Design review of a nanobody against a pentapeptide repeat protein

The target is a pentapeptide repeat-containing protein from Actinomycetota, or possibly one domain of it.

Target sequence: MRSYKLLAVTAAGLLALSGCATAGSDTPNAQEGSVVNGCKIQPNTDCKGAKLAGADLHDANLSGANLEGADLTGTNLMSSNLTNANLSGAKVWYTDLQSADLTGAKTTGAEFANANLIHATCPDGSEAVNSQCPNV

Starting nanobody: QVQLVESGGGLVQPGGSLRLSCAASGFTFSKYFMSWVRQAPGEGFEWVSSISWDDFTLDGDSAKGRFTTSRDDAKNTLYLQMSNLQPEDTGVYYCATSRYGFGLGYFESWGQGTQVTVSS

Computed backbone of the complex, before any changes:
Amino acid sequence: MRSYKLLAVTAAGLLALSGCATAGSDTPNAQEGSVVNGCKIQPNTDCKGAKLAGADLHDANLSGANLEGADLTGTNLMSSNLTNANLSGAKVWYTDLQSADLTGAKTTGAEFANANLIHATCPDGSEAVNSQCPNV
Amino acid sequence: QVQLVESGGGLVQPGGSLRLSCAASGFTFSKYFMSWVRQAPGEGFEWVSSISWDDFTLDGDSAKGRFTTSRDDAKNTLYLQMSNLQPEDTGVYYCATSRYGFGLGYFESWGQGTQVTVSS
């Protein structure tokens, strides 16, 4: 018999609950206003260079956020709002951006490798095709 | 259907080493992210490390520099090589799997765990 109830721990060694955003998940994500490795999770936040690898930020509102040079390796950003965010130079490796909204995001120099972009809205406003956005 | 069976735990002295294994079945192992998670007595779960389908690893702070995660897709087996073990590493170690990403929020299945005890 397997338990589906998960108690999550962040990549920074902090004990935290994180969860899948599907119906019935009891595991919380980082809430608006929370601080994850010095990055306050809110619109227009300044998180330049933030170390967010492995963090659970699903459903986060990071519209307009400065994430220049941030490490988003393995970060859960499913269904997040990244509209007009600055992702210039960010490390977007194995990052889950499923259903995320990247409209207007700046991606100059960002490294998108093995990112999950299924159903994401791309920076140019188009829907991702085959988990890929144009010009990223 | 999905089975994850951990082994290789035991009693070691501080500074010692252990290699944990997780035998997997019931899914296409080579297409999944695999993770190690631990739980100390009376504590919540702590993410230890994860490895992608293509052998990219991401380590939690407790594992950096001391633990090495690897996978053998031909044997459907996940490994954790632990070195320089300390009493705070005592706990039950679980392997877990997911299709979509790293981190505890994605785990679709995990095993029953193997006990690691570090004490003099």

All structures and changes in binding described here are computed predictions, not measurements.

Step 1 makes three replacements in the binder: F56W, F102V and L104T. F56 in CDR2 rests against target T73, W93 and Y94. In CDR3, F102 meets target G74 and Y94, while L104 has no consistent partner. Against the target, the variant is predicted to perform worse than the starting design, which is kept. It cannot be placed reliably on the target, and no single replacement can be blamed.

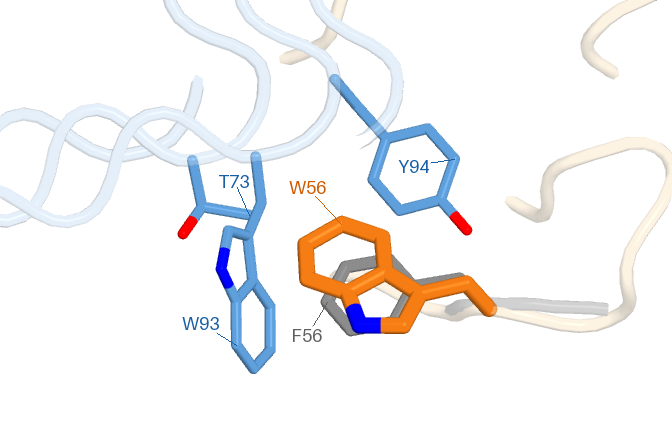
F56W overlaid on the earlier pose near target T73, W93 and Y94, with the old side chain gray, the new one orange and target residues blue. These views use one predicted model apiece and draw its polar contacts as dashes; only those that persist from model to model count as bonds in the text.

Step 2 tries L104I alone, at that unengaged CDR3 position. Binding holds about steady, per the model, and the starting design stays. The pose moves, but isoleucine finds no lasting contact either, which may be why these similar hydrophobic residues are interchangeable here.

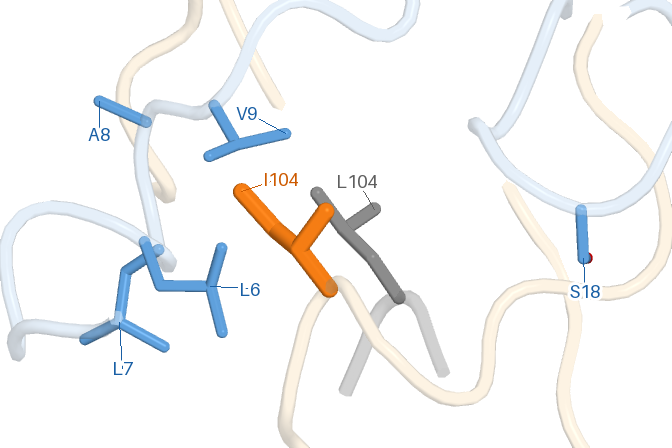
L104I with target L6, L7, A8, V9 and S18.

Step 3 combines F102W, L104P and S109L in CDR3. Of the old residues, only F102 consistently touches the target, at G74 and Y94. Versus the starting design, this variant is probably the weaker binder, and it is set aside. No dependable pose emerges. Tryptophan's bulk or proline's rigid backbone could disturb the loop, but their effects are not separated.

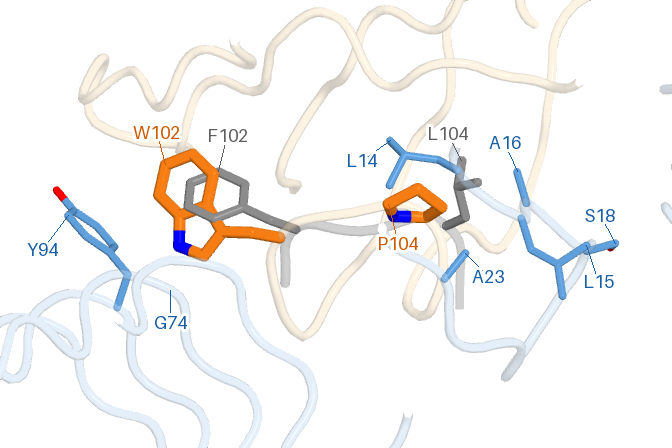
L104P and F102W, with target residues including L14, L15, G74 and Y94.

Step 4 makes D55G in CDR2 with F102M and Y106S in CDR3. D55 has no regular contact, F102 lies on target G74 and Y94, and Y106 lies against and hydrogen-bonds to target N76 and D96. Our model estimates that the combination boosts binding, making it the best design so far. G55 remains unengaged, M102 keeps both partners, and S106 only grazes N76 and D96. The binder resettles, bringing its framework W47 onto target G54. The tyrosine's hydrogen bonds appear dispensable in this setting, and smaller or more flexible residues may allow a better fit, though the credit belongs to the set.

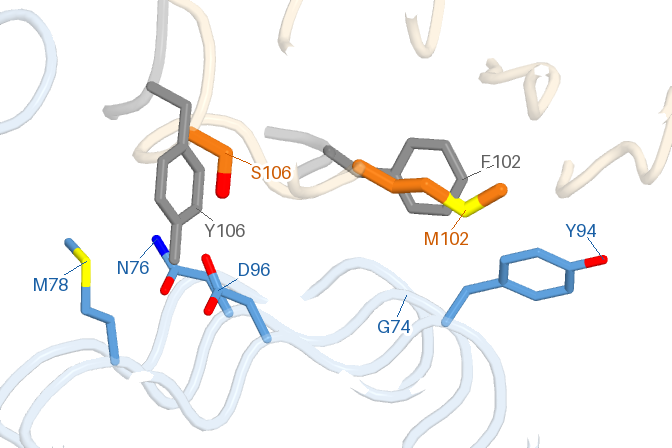
Y106S and F102M with target G74, N76, M78, Y94 and D96.

Step 5 makes S52D in CDR2, where the serine sits against target Y94. For S52D, predicted binding is far lower, so serine stays. The variant has no reliable pose. Plausibly, a larger, charged side chain is costly to bury beside the aromatic ring, especially near the binder's own acidic D54.

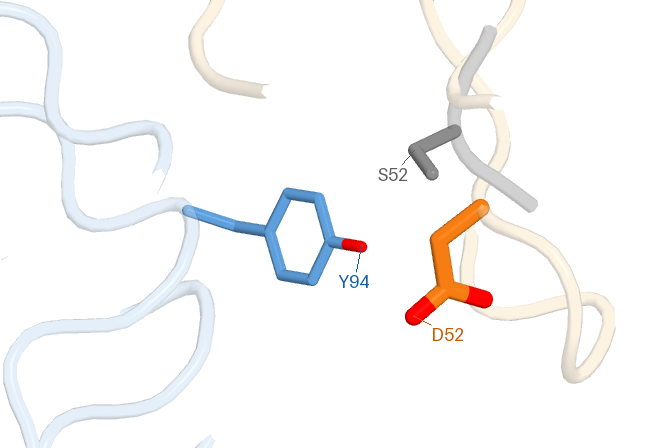
S52D beside target Y94.

Step 6 joins F56Y, L58N and G105S. F56 covers target T73, W93 and Y94, its CDR2 neighbour L58 meets target A53 and T73, and G105 in CDR3 brushes target G24, D56 and N76. Together the replacements are predicted to weaken binding greatly, and none is kept. There is no trustworthy pose to inspect, but added polarity at two hydrophobic contacts is one possible cause.

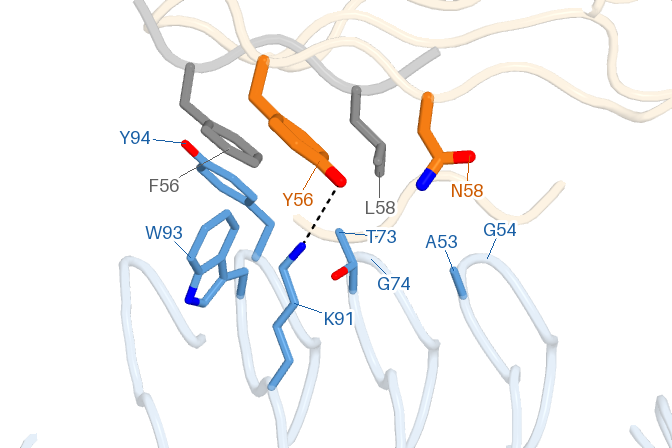
F56Y and L58N, with target residues including A53, T73, W93 and Y94.

Step 7 makes L104S. In the best design so far, this leucine only skims target G54 and D56. The variant is predicted to perform better against the target and is carried forward. In the adjusted pose, S104 touches target Y4, while binder W53 loses contact with target Y94. A small polar residue may suit this edge of the interface better than a hydrophobic one with little to bury against.

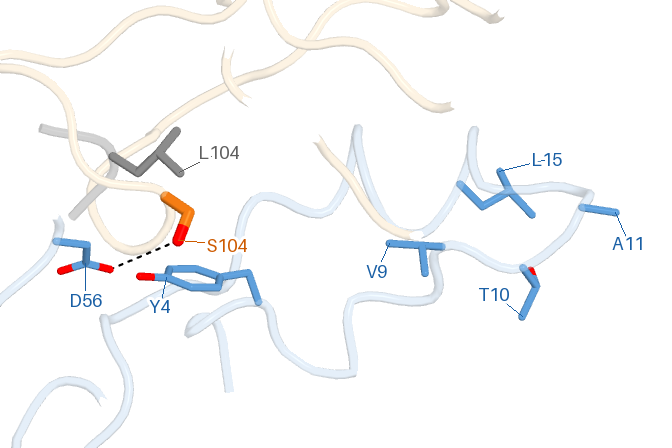
L104S, with target residues including Y4, V9 and D56.

Step 8 tries L58M, where the CDR2 leucine rests on target A53 and T73. Modelled binding drops sharply, and leucine is retained. The variant cannot be positioned with confidence. Since methionine is also hydrophobic, leucine's compact, branched shape probably matters.

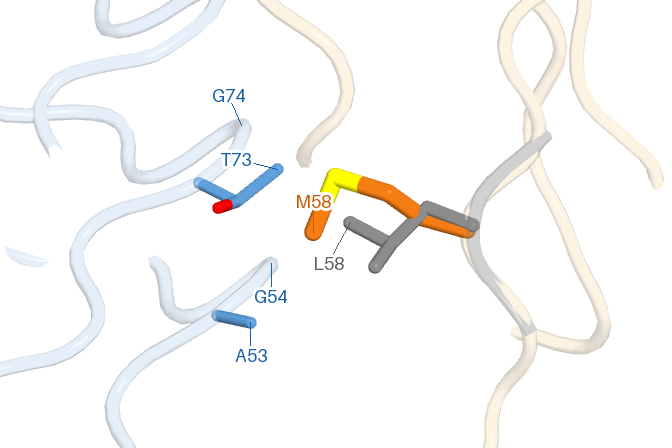
L58M overlaid on the earlier pose, with target A53, G54, T73 and G74.

Step 9 makes F107Q at a CDR3 position with no persistent target contact. Versus the best design so far, the variant is predicted to be the stronger binder, and it takes over. Q107 has no regular partner either, but the pose changes and binder L58 now also reaches target G74. The benefit seems indirect, perhaps arising from how CDR3 sits.

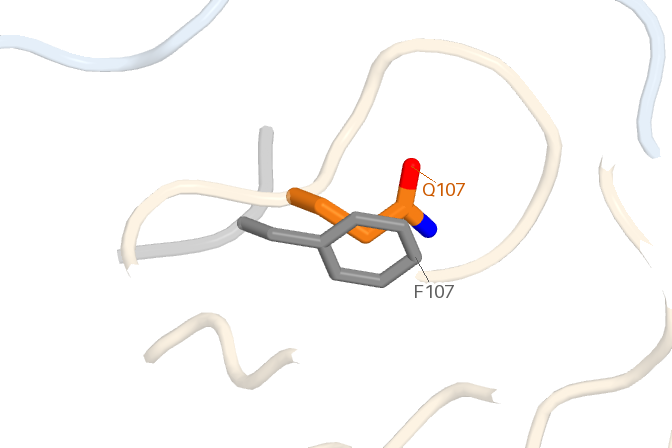
F107Q, with no target residue near enough to draw.

Step 10 combines S52W, F56L and E108N. S52 touches target Y94, F56 spans target T73, W93 and Y94, and E108 in CDR3 has no stable partner. Our model estimates that binding is greatly diminished, so all three are dropped. No convincing pose is found. Crowding at binder position 52 and loss of the ring at 56 are both plausible causes.

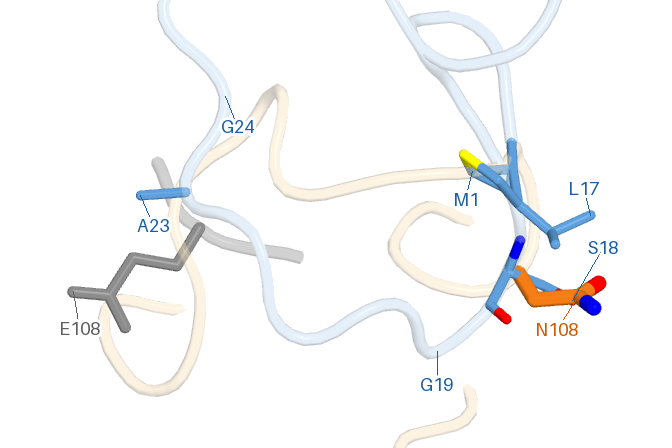
E108N overlaid on the earlier pose, with target residues including L17, S18, G19 and A23.

Step 11 makes S104L, restoring the original leucine. In the best design so far, the backbone of S104 hydrogen-bonds to the backbone of target G54. For S104L, computed binding is lower, and serine stays. Leucine makes only glancing contact with target G54 and D56, the hydrogen bond is gone, and binder L58 leaves target G74 as the pose moves. This agrees with step 7 and suggests that a small side chain helps the loop settle.

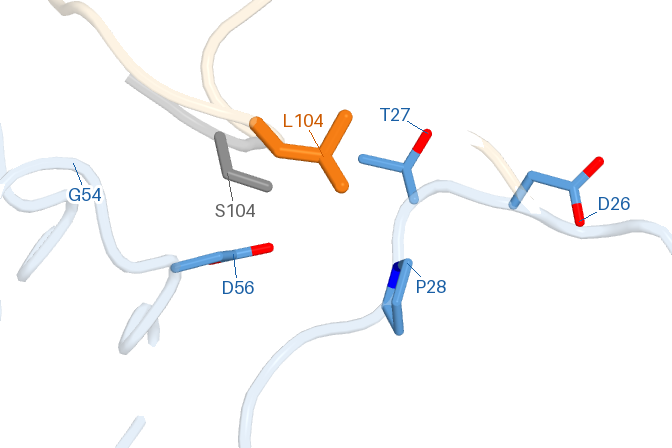
S104L with target D26, T27, P28, G54 and D56.

Step 12 makes F56L alone, replacing the ring that lies across target T73, W93 and Y94. F56L is expected to weaken binding severely and is not adopted. Leucine merely brushes target A53, D71 and T73. In the altered pose, binder W53 regains target Y94, but binder L58 loses target T73. Leucine likely cannot match the broad, flat surface that phenylalanine offers the target's two aromatic residues.

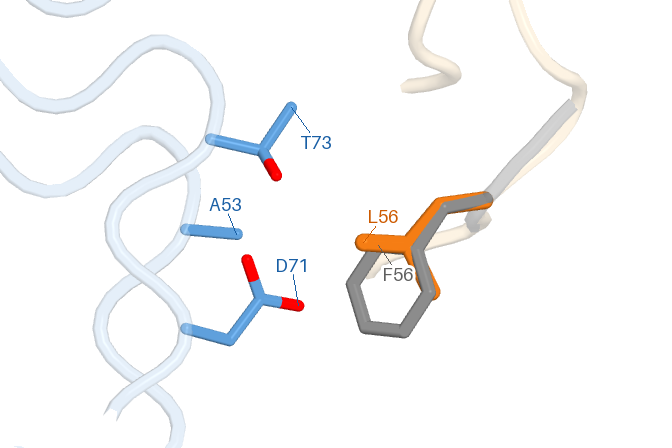
F56L with target A53, D71 and T73, the old binder overlaid on the new pose.

Step 13 makes G105T, at a CDR3 glycine whose backbone hydrogen-bonds to target N76. Against the target, the variant is predicted to perform worse than the best design so far, so glycine remains. Threonine both touches and hydrogen-bonds to N76, yet the binder moves and its L58 loses target G74. The branched side chain may restrict the loop at a cost that its local contact does not repay.

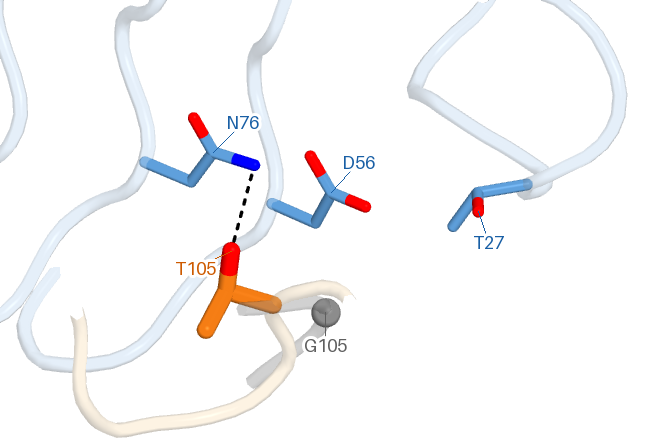
G105T with target T27, D56 and N76.

Step 14 tries F33Y, Y100Q and S104L. F33 in CDR1 touches target Y94, Y100 in CDR3 lies on target N116 and I118, and S104 has its backbone bond to target G54. Binding falls steeply, per the model, and the set is discarded. Y33 still meets Y94, Q100 trades the packing for a hydrogen bond to N116, and L104 touches target Y4 instead of bonding to G54. As the pose changes, binder L58 loses target G74 and binder M102 loses target Y94. The drop exceeds that of S104L alone, suggesting that one or both of the other replacements contribute.

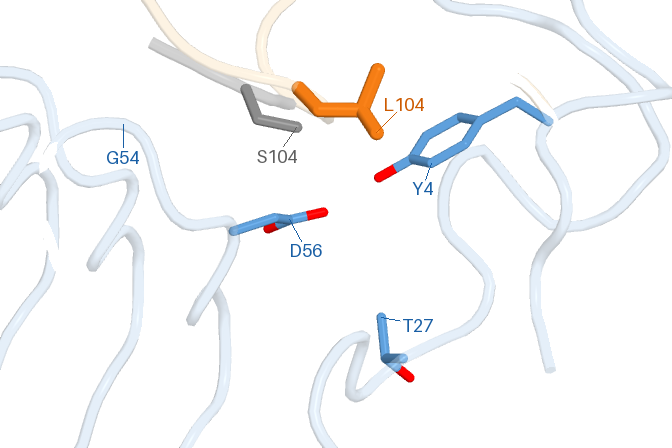
S104L with target Y4, T27, G54 and D56.

Step 15 makes S104I at the same serine, backbone-bonded to target G54. Versus the best design so far, the variant is predicted to be a much weaker binder, and serine is kept. Isoleucine preserves the bond and touches target L6, so its own contacts do not explain the result. The pose moves and binder L58 again loses target G74, hinting that bulk here affects how the whole binder sits.

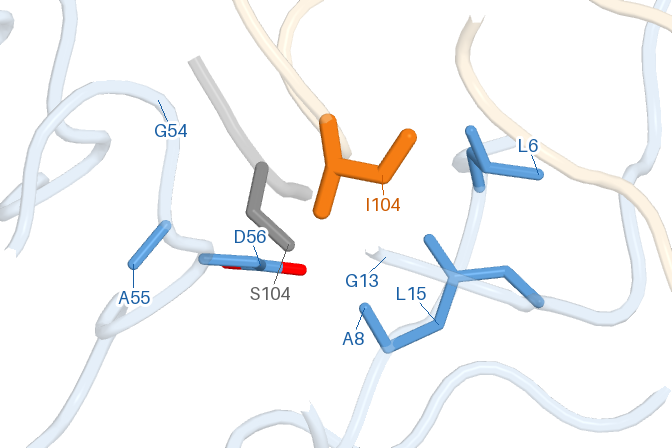
S104I, with target residues including L6, G54, A55 and D56.

The best design overall comes from step 9 and carries D55G, F102M, L104S, Y106S and F107Q. It is predicted to bind far better than the start, and its interface is modelled with confidence.

Final sequence: QVQLVESGGGLVQPGGSLRLSCAASGFTFSKYFMSWVRQAPGEGFEWVSSISWDGFTLDGDSAKGRFTTSRDDAKNTLYLQMSNLQPEDTGVYYCATSRYGMGSGSQESWGQGTQVTVSS

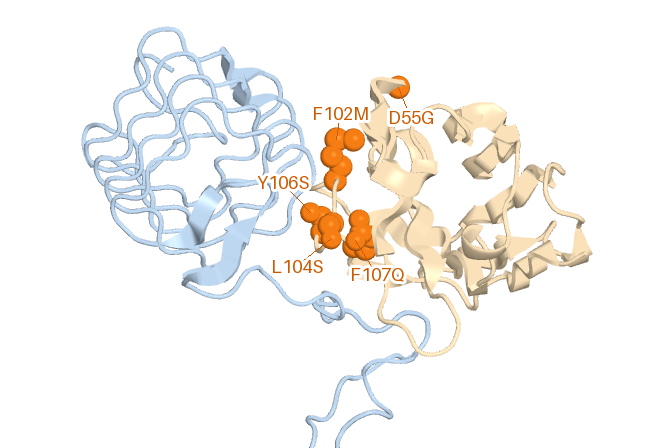
The final complex, with the target pale blue, the binder pale orange and side chains that differ from the start as orange spheres.

The predictions favor a binder that surrounds target Y94, using its F33, S52, F56 and M102 for packing and D54 for a hydrogen bond. The clearest preferences in CDR2 are a small, uncharged serine at 52, phenylalanine at 56 against target T73, W93 and Y94, and leucine at 58 against target A53, T73 and G74. Around this core, binder W47 meets target G54, W53 meets target N114, and Y100 meets target N116 and I118, though none of these is tested alone.

In CDR3, the predictions favor small residues, serine at 104 and glycine at 105, whose backbones bond to target G54 and N76 respectively. They also prefer glutamine to phenylalanine at 107, while G55, M102 and S106 are supported only as a group. They argue against aspartate at 52, leucine at 56, methionine at 58, bulky hydrophobic residues at 104 and threonine at 105.